Antibody mutations against a plant peptidase M1 C-terminal domain

An asparagine next to a glycine, in a short loop between helices, marks this site on the C-terminal domain of a green plant peptidase M1 alanyl aminopeptidase. The binder is an antibody Fv, with its heavy chain (HC) and light chain (LC) each numbered sequentially. Residues without a chain label belong to the target. None of these antibodies has been made or assayed, and all structures and binding effects are predictions.

Target: MTLHMSIHRQTAVYSLIGGFCGSPVNFHAKDGSGYNFLGEIVLQLDKINPQVASRMVSAFSRWRRFDESRQKLAKAQLEKIISANGLSENVFEIASKSLAV

Starting antibody: VH: DVQLQESGPSLVKPSQTLSLTCSVTGDSVRYNQWSWIRKFPGNRLEYMGYVYLIGSTYYNPSLKSRISITRDTSKNQYYLDLNSVTTEDTATYYCANASMVYWGQGTLVTVSA VL: DIVLTQSPATLSVTPGNSVSLSCRASQSVGKRVHWYQQKSHESPRLLIKFASTLLSGIPSRFSGSGSGTDFTLSINSVETEDFGMYFCQQRFSDPLTFGGGTKLEIK

Backbone model:
């Protein structure tokens, strides 16, 4: 999936991602594919619109309330996100706060 | 575990293109950022750039469009091309993952007539 | 580009003594500084991420502190295996930049 699309298509993508995060079946897929998908989208959006990216990364903020196997997978995505080069302060603050004990 | 390995020529002539390959095992080059870094004689490290999701790239402005970083997801490799090299491009070149926890061994490339 | 200035350039120490290595950023980078060790003929080894978080497998004699512009790597009771180059790196903004390094050598 590419985020260098026109502004009109970007708005449609943001709406789909919002719906994705609200879908337990898709976001909380057992194999972690939903978390991986969101993590990749957050990193790409961060280069275009950090405020939107930070809103989407907040879907991970309550990861300690997920079941045990999903906690591991969600934590791994947060760790990948904060490791990204030149990550915006918007995303960094949400991701690091989510990882804080 | 993730392993990275650089390969390519150790000697390149001035004005030619320096081309290196990073082979990755234990993770996919399709996702996350995959970087190139170089270390000059005298221990100066320079971050060169990365390739990212669906071929998006970032390049250090110091390299002024001489640099290209690409990938081949079917081979799980990513590549560095540096055009129009001079002797000042002599360095040890490293590939690394996004977190820079995993680095290749490094490959010395000498630019000499 | 954010410039990282490491001092001293060379630090001579007798094993068993403690040292501190300085890294100063030209602008605030929050806590987004990493520290690397590099021994001769090896790749850099990440020691500390985000100013103060010690990587798994790194000896506890290493620690990091600081935020904003001033950062410190401390080594308590230096061991012979600790000699080599130390680099700080900011990850606050692209391009990522490294300090010029501090050589830690035996006195």
């Amino acid at each position: 999936m590419t985020l260098h699309m026109s502004i009109h298509r970007q708005t449609a993508v943001y709406s789909l991602i919002g719906g994705f995060c609200g879908s337990p079946v898709n976001f909380h897929a057992k194999d972690g594919s939903g978390y991986n998908f969101l993590g990749e989208i957050v990193l790409q959006l961060d280069k275009i619109n950090p405020q939107v990216a930070s809103r989407m990364v907040s879907a991970f903020s309550r990861w300690r309330r997920f079941d045990e196997s999903r906690q591991k997978l969600a934590k791994a995505q947060l760790e990948k996100i904060i490791s990204a080069n030149g990550l915006s302060e918007n995303v960094f603050e949400i991701a690091s706060k989510s990882l804080a004990v | 575990d993730v392993q990275l390995q650089e390969s390519g020529p150790s000697l390149v002539k001035p004005s030619q293109t320096l081309s290196l390959t990073c082979s990755v095992t234990g993770d996919s080059v399709r996702y996350n950022q995959w970087s190139w870094i170089r270390k000059f004689p005298g221990n100066r490290l320079e971050y060169m750039g990365y390739v990212y999701l669906i071929g998006s790239t970032y390049y250090n402005p110091s390299l002024k469009s001489r640099i290209s970083i690409t990938r081949d997801t079917s081979k799980n490799q990513y590549y560095l091309d540096l055009n129009s090299v001079t002797t000042e491009d002599t360095a040890t070149y490293y590939c690394a993952n996004a977190s820079m926890v995993y680095w290749g061994q490094g490959t010395l490339v000498t630019v000499s007539a | 580009d954010i410039v990282l200035t490491q001092s001293p350039a060379t630090l001579s120490v007798t094993p068993g003594n403690s040292v501190s290595l300085s890294c100063r950023a030209s602008q605030s980078v929050g806590k987004r500084v990493h520290w690397y060790q590099q021994k001769s003929h090896e790749s850099p080894r990440l020691l500390i991420k985000f100013a103060s978080t010690l990587l798994s497998g790194i000896p506890s004699r290493f620690s990091g502190s600081g935020s904003g512009t001033d950062f410190t790597l401390s080594i308590n009771s230096v061991e012979t295996e600790d000699f080599g180059m130390y680099f700080c790196q900011q990850r606050f903004s692209d391009p990522l930049t490294f300090g010029g390094g501090t050589k830690l050598e035996i006195k």

Each round is compared with the baseline, the best design so far. The first baseline is the starting antibody, which has no reliably modelled position on the target.

Round 1 changes HC glutamine 33 to tyrosine, HC tyrosine 52 to glycine and LC arginine 91 to asparagine. Predicted affinity is lower. Neither design docks convincingly, so contacts cannot explain the drop, and the mutations are discarded.

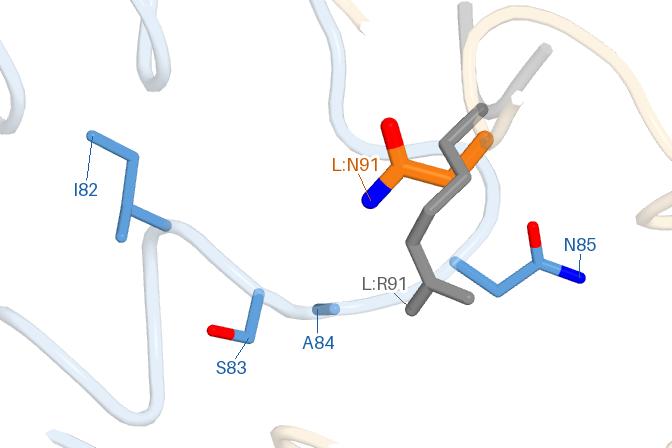
LC arginine 91 to asparagine near Ile82, Ser83, Ala84 and Asn85, with the old side chain gray, the new one orange and target residues blue. In every panel, a dashed line is a polar contact in that particular model; the text counts only contacts that most of the models share.

In round 2, LC phenylalanine 92 to aspartate lowers predicted affinity. An aromatic ring in CDR-L3 gives way to a small acid, but with the pose still uncertain, the cause is unclear. LC Phe92 stays.

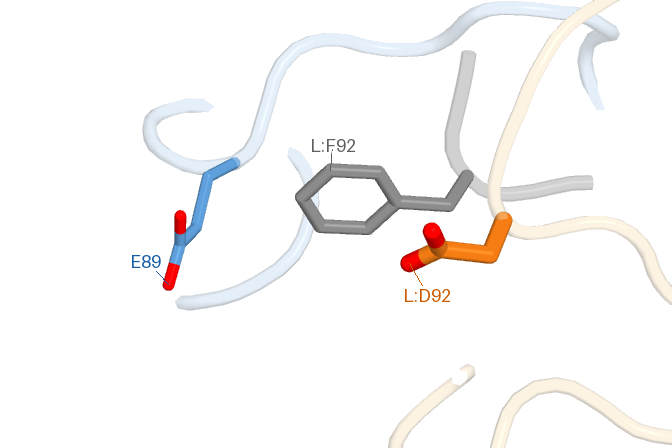
LC phenylalanine 92 to aspartate, with target Glu89.

Round 3 tries HC glutamine 33 to glutamate, and predicted affinity is again lower. This CDR-H1 mutation keeps the shape but replaces a hydrogen-bond donor with negative charge. There are no dependable contacts to interpret, and it is dropped.

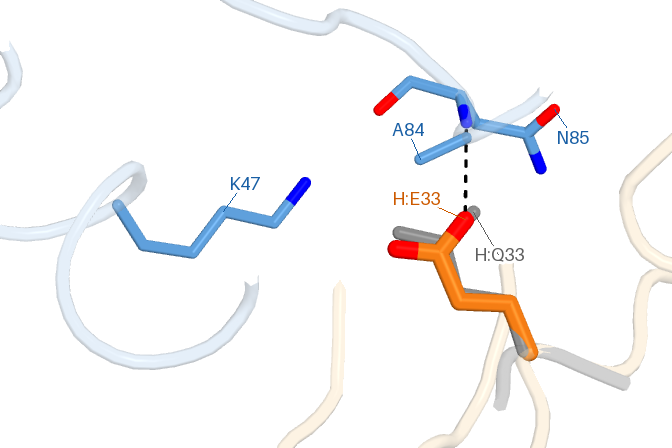
HC glutamine 33 to glutamate, with target Lys47, Ala84 and Asn85.

Round 4 combines HC tyrosine 52 to asparagine, HC serine 56 to asparagine and HC serine 99 to arginine. The variant has lower predicted affinity. These CDR-H2 and CDR-H3 changes leave the docking unresolved, and the starting antibody remains the baseline.

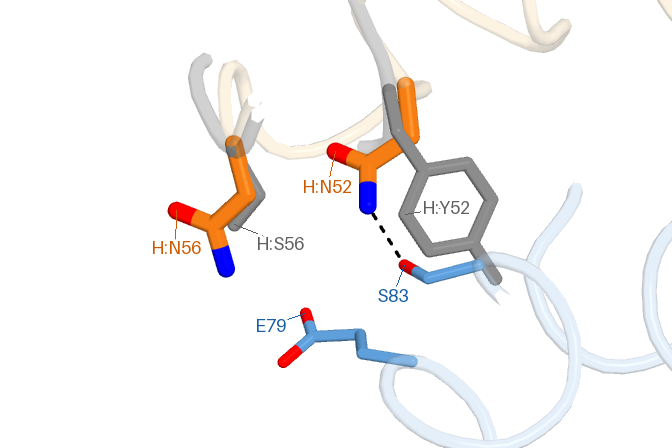
HC tyrosine 52 and serine 56, each to asparagine, near Glu79 and Ser83, with the old binder laid onto the new pose.

Round 5 makes LC arginine 91 to asparagine alone. Predicted affinity is higher, and this becomes the baseline. A credible pose appears, with the backbone of LC Asn91 in CDR-L3 hydrogen bonding to that of Gly86. A short, neutral side chain probably lets the two loops approach more closely than arginine allows. In round 1, the accompanying HC mutations apparently outweigh this benefit.

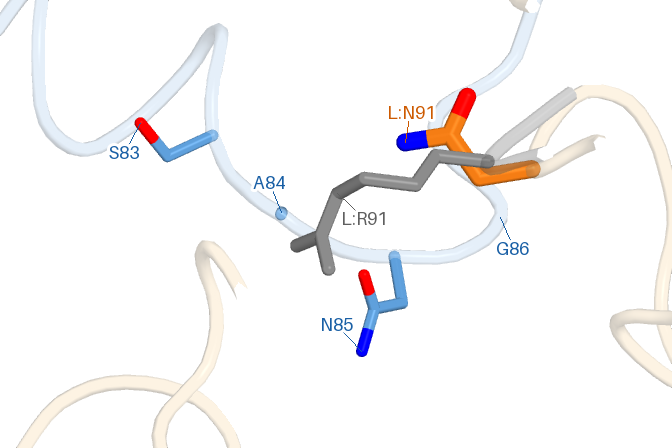
LC arginine 91 to asparagine, beside Ser83, Ala84, Asn85 and Gly86.

Round 6 changes HC tyrosine 50 to serine, HC tyrosine 52 to histidine, LC asparagine 91 to tryptophan and LC leucine 96 to asparagine. Predicted affinity is much lower, and the set is rejected. In the baseline, HC Tyr50 hydrogen bonds to Lys47 and joins LC Leu96 in packing against Asn85. HC Tyr52 rests on Leu43 and Lys47 and bonds to the Leu43 backbone. The variant has no dependable pose. Smaller side chains may strip away this packing while tryptophan crowds the loop near Gly86, but the effects cannot be separated.

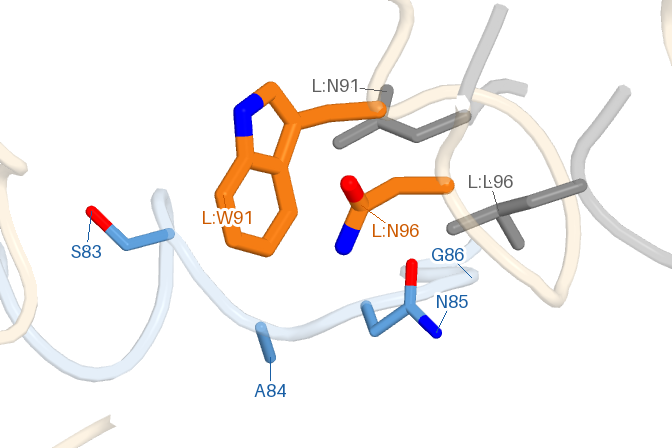
LC asparagine 91 to tryptophan and LC leucine 96 to asparagine, beside Ser83 through Gly86.

Round 7 brings HC valine 101 to glutamine, LC leucine 55 to valine and LC aspartate 94 to glutamate. Predicted affinity rises, and all three are kept. LC Asp94 only grazes Lys47 and Gly86, whereas LC Glu94 forms a salt bridge with Lys47 and packs against Gly86. Its extra methylene plausibly supplies the reach, though it is not tested alone. The other two positions have no consistent target contact before or after. Elsewhere, HC Asp27 gains a salt bridge to Lys80, while packing is lost between HC Tyr52 and Lys47 and between HC Ile54 and both Thr2 and Gln44.

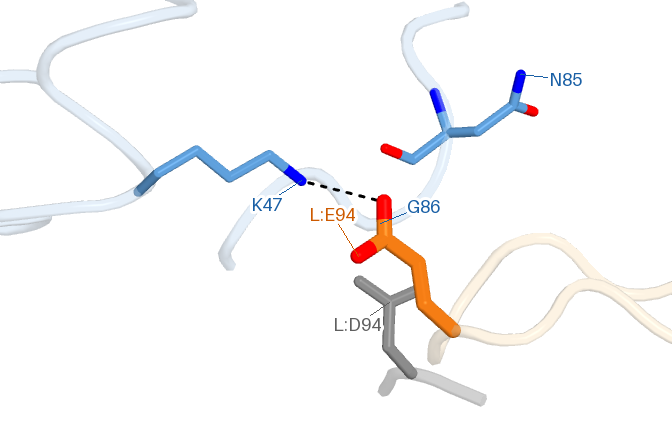
LC aspartate 94 to glutamate, with Lys47, Asn85 and Gly86.

With LC asparagine 91 to aspartate in round 8, predicted affinity is far lower. LC Asn91 packs against Asn85 and makes the backbone bond to Gly86, but the aspartate variant cannot be placed reliably. The two side chains are nearly the same size, which suggests that this spot wants a neutral amide that can donate hydrogen bonds. A carboxylate would be costly to bury near backbone carbonyls. LC Asn91 stays.

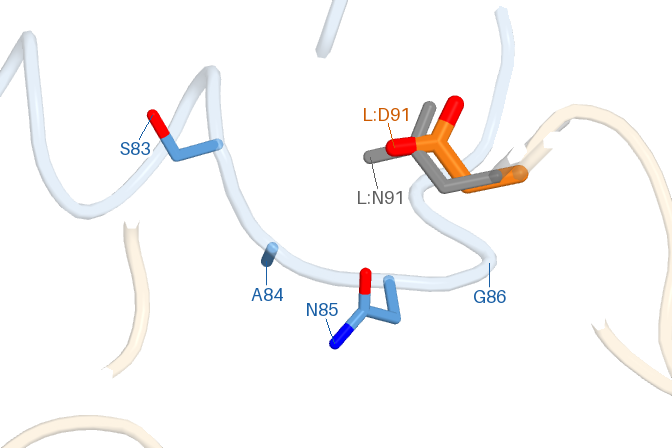
LC asparagine 91 to aspartate near Ser83 through Gly86, with the variant laid onto the earlier design's pose.

Round 9 pairs HC aspartate 27 to alanine with HC tyrosine 52 to phenylalanine. Predicted affinity is essentially unchanged, so the baseline stands. Alanine gives up the Lys80 salt bridge, while HC Phe52 packs on Leu43 where the tyrosine only brushes Gln44 and Lys47. Asn85 gains a hydrogen bond from HC Tyr47 and packing from HC Tyr50, but HC Tyr31 leaves Asn36 and LC Asn91 loses its bond to Gly86. The gains and losses may cancel.

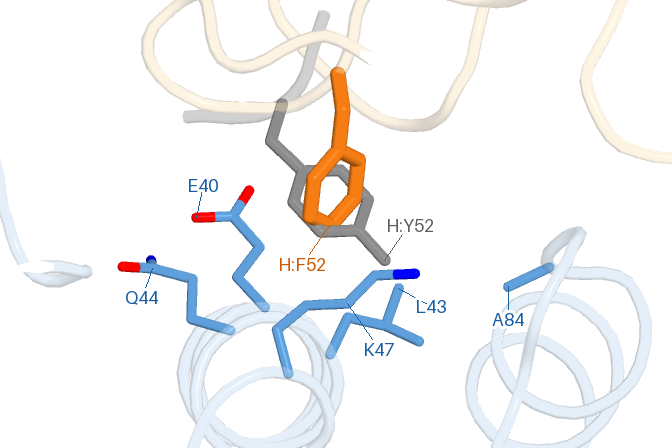
HC tyrosine 52 to phenylalanine, among Glu40, Leu43, Gln44, Lys47 and Ala84.

Round 10 changes HC glutamine 33 to lysine and LC phenylalanine 50 to tyrosine. Predicted affinity is sharply lower, and neither is kept. In the baseline, HC Gln33 packs on Ala84 and hydrogen bonds to both the backbone and side chain of Asn85. LC Phe50, in CDR-L2, lies against Ile82 and Phe92. The variant has no trustworthy pose. Lysine may be a poor substitute for the amide, or the added hydroxyl may disturb the hydrophobic patch.

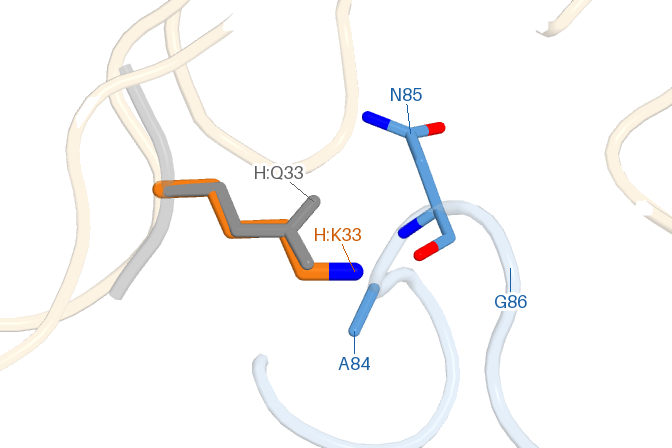
HC glutamine 33 to lysine near Ala84, Asn85 and Gly86, with the variant laid onto the earlier design's pose.

Round 11, HC asparagine 32 to glutamine with LC arginine 32 to glycine, gives much lower predicted affinity and is discarded. HC Asn32 packs on Lys80 and bonds through its backbone to Glu40. LC Arg32, in CDR-L1, hydrogen bonds to the backbones of Ala84 and Leu87 and lies along Leu87 and Phe92. Glycine can replace none of that side chain's work, a likely reason the docking becomes uncertain, although the longer HC residue may contribute.

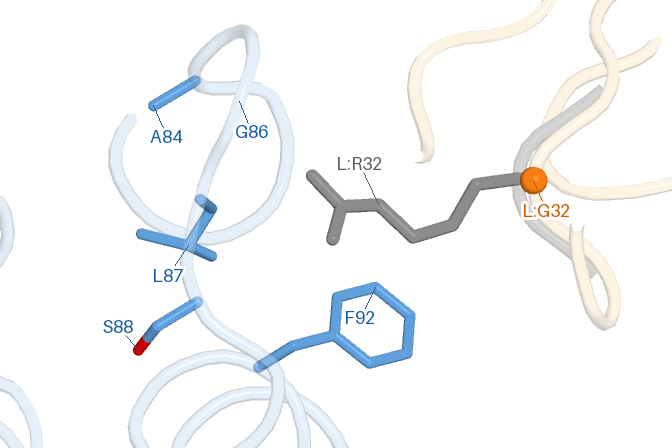
LC arginine 32 to glycine near Ala84, Gly86, Leu87, Ser88 and Phe92, with the variant laid onto the earlier design's pose.

Round 12 changes HC tyrosine 31 to asparagine and LC proline 95 to leucine. Predicted affinity is far higher, making this the new baseline. HC Tyr31 packs on Asn36 and Glu40, whereas HC Asn31 bonds through its backbone to Lys80. LC position 95 has no lasting target contact in either form, but its neighbors gain backbone hydrogen bonds, LC Ser93 to Gly86 and LC Glu94 to Asn85. Removing proline may let CDR-L3 fit the target loop better, though neither mutation is isolated. Framework residue HC Tyr47 also bonds to Asn85. Meanwhile HC Asp27 loses its salt bridge, and HC Gln33 loses its hold on Ala84 and the Asn85 backbone.

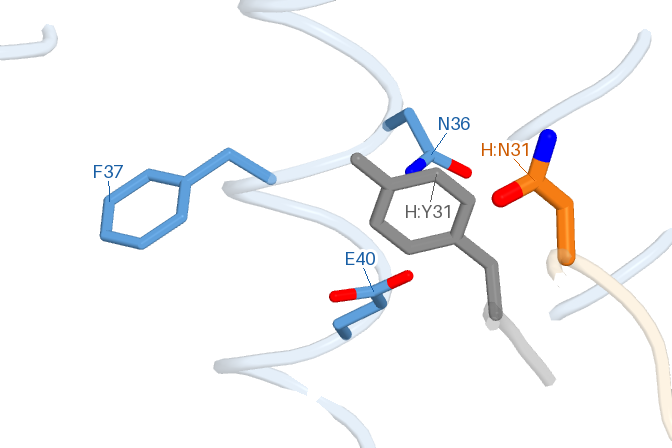
HC tyrosine 31 to asparagine, with Asn36, Phe37 and Glu40.

In round 13, LC phenylalanine 92 to tyrosine leaves predicted affinity about the same. Either ring only skims Gly86, Leu87 and Glu89, so the hydroxyl seems to have little to do. The baseline is unchanged.

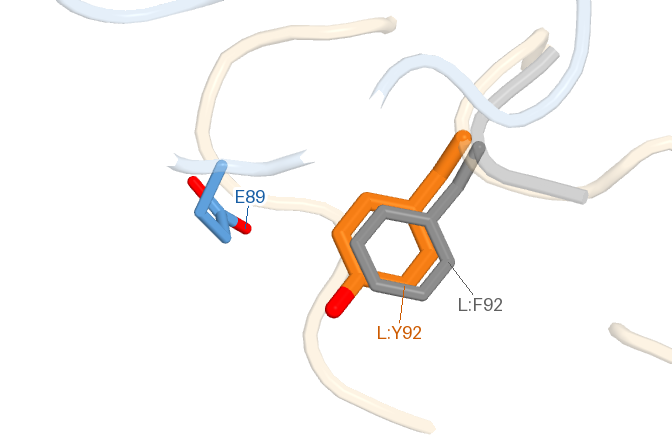
LC phenylalanine 92 to tyrosine, with target Glu89.

Round 14 combines HC tyrosine 52 to tryptophan, LC arginine 32 to tyrosine, LC phenylalanine 50 to lysine and LC leucine 96 to threonine. Predicted affinity is much lower, and the set is rejected. In the baseline, HC Tyr52 packs on Leu43 and LC Leu96 on Asn85. LC Arg32 forms a salt bridge with Glu89, bonds to the Leu87 backbone and touches Phe92, while LC Phe50 covers Ile82 and Phe92. The variant has no reliable pose. Removing the charge that pairs with Glu89 and placing one on the hydrophobic patch are both plausible causes.

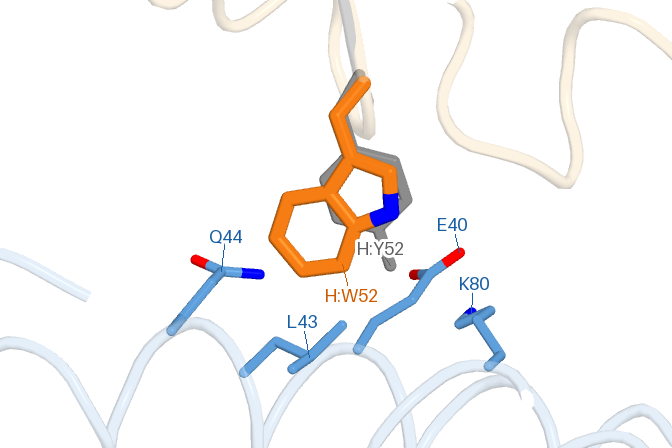
HC tyrosine 52 to tryptophan near Glu40, Leu43, Gln44 and Lys80, with the variant laid onto the earlier design's pose.

Round 15 changes HC serine 99 to alanine, LC lysine 31 to isoleucine, LC phenylalanine 92 to tyrosine and LC leucine 96 to valine. Predicted affinity is higher, and all four are kept. LC Lys31 has no stable contact, but LC Ile31 packs on target Phe92, extending the hydrophobic cover. This is a plausible source of the gain, though not an isolated one. HC Ala99 grazes Ser83 as serine does, LC Tyr92 remains peripheral, and LC Val96 preserves the packing on Asn85. LC Asn91 gains packing on Asn85, while HC Gln33 and LC Glu94 lose their hydrogen bonds to it.

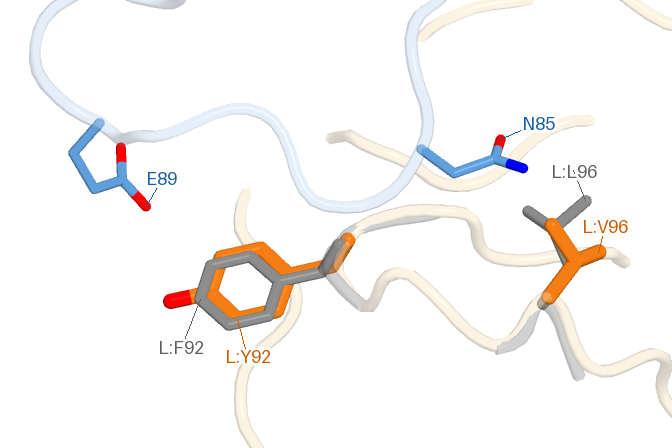
LC phenylalanine 92 to tyrosine and LC leucine 96 to valine, with Asn85 and Glu89.

The round 15 design is the best overall, with a confidently modelled interface and far higher predicted affinity than the start. It carries the mutations from rounds 5, 7, 12 and 15.

Final antibody: VH: DVQLQESGPSLVKPSQTLSLTCSVTGDSVRNNQWSWIRKFPGNRLEYMGYVYLIGSTYYNPSLKSRISITRDTSKNQYYLDLNSVTTEDTATYYCANAAMQYWGQGTLVTVSA VL: DIVLTQSPATLSVTPGNSVSLSCRASQSVGIRVHWYQQKSHESPRLLIKFASTLVSGIPSRFSGSGSGTDFTLSINSVETEDFGMYFCQQNYSELVTFGGGTKLEIK

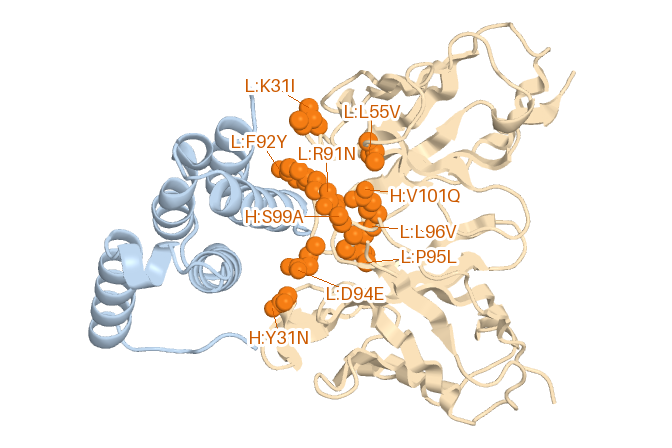
The whole final complex, with the target pale blue, the binder pale orange and side chains that differ from the start as orange spheres.

The predictions favor a binder that fits closely around Asn85 and Gly86. A small neutral amide suits LC position 91, where asparagine hydrogen bonds to Asn85 and the Ser83 backbone. The backbones of LC Asn91 and LC Ser93 pair with Gly86, while HC Tyr47 offers Asn85 a hydroxyl and LC Val96 an aliphatic surface. Around this core, the models favor a long acid at LC 94 for Lys47, arginine at LC 32 for Glu89 and the Leu87 backbone, and hydrophobic side chains at LC 31 and LC 50 for the patch formed by Phe92 and Ile82. HC Tyr52 covers Leu43, HC Leu53 packs on Glu40 and Gln44, and the HC Asn31 backbone meets Lys80.

The clearest thing to avoid is charge at LC 91, whether arginine or aspartate. Replacing LC Arg32, making LC Phe50 more polar and putting tryptophan at LC 91 also accompany large predicted losses, though only alongside other mutations. Every replacement of HC Gln33 comes with lower predicted affinity, and the predictions accept phenylalanine or tyrosine at LC 92 while tentatively disfavoring aspartate.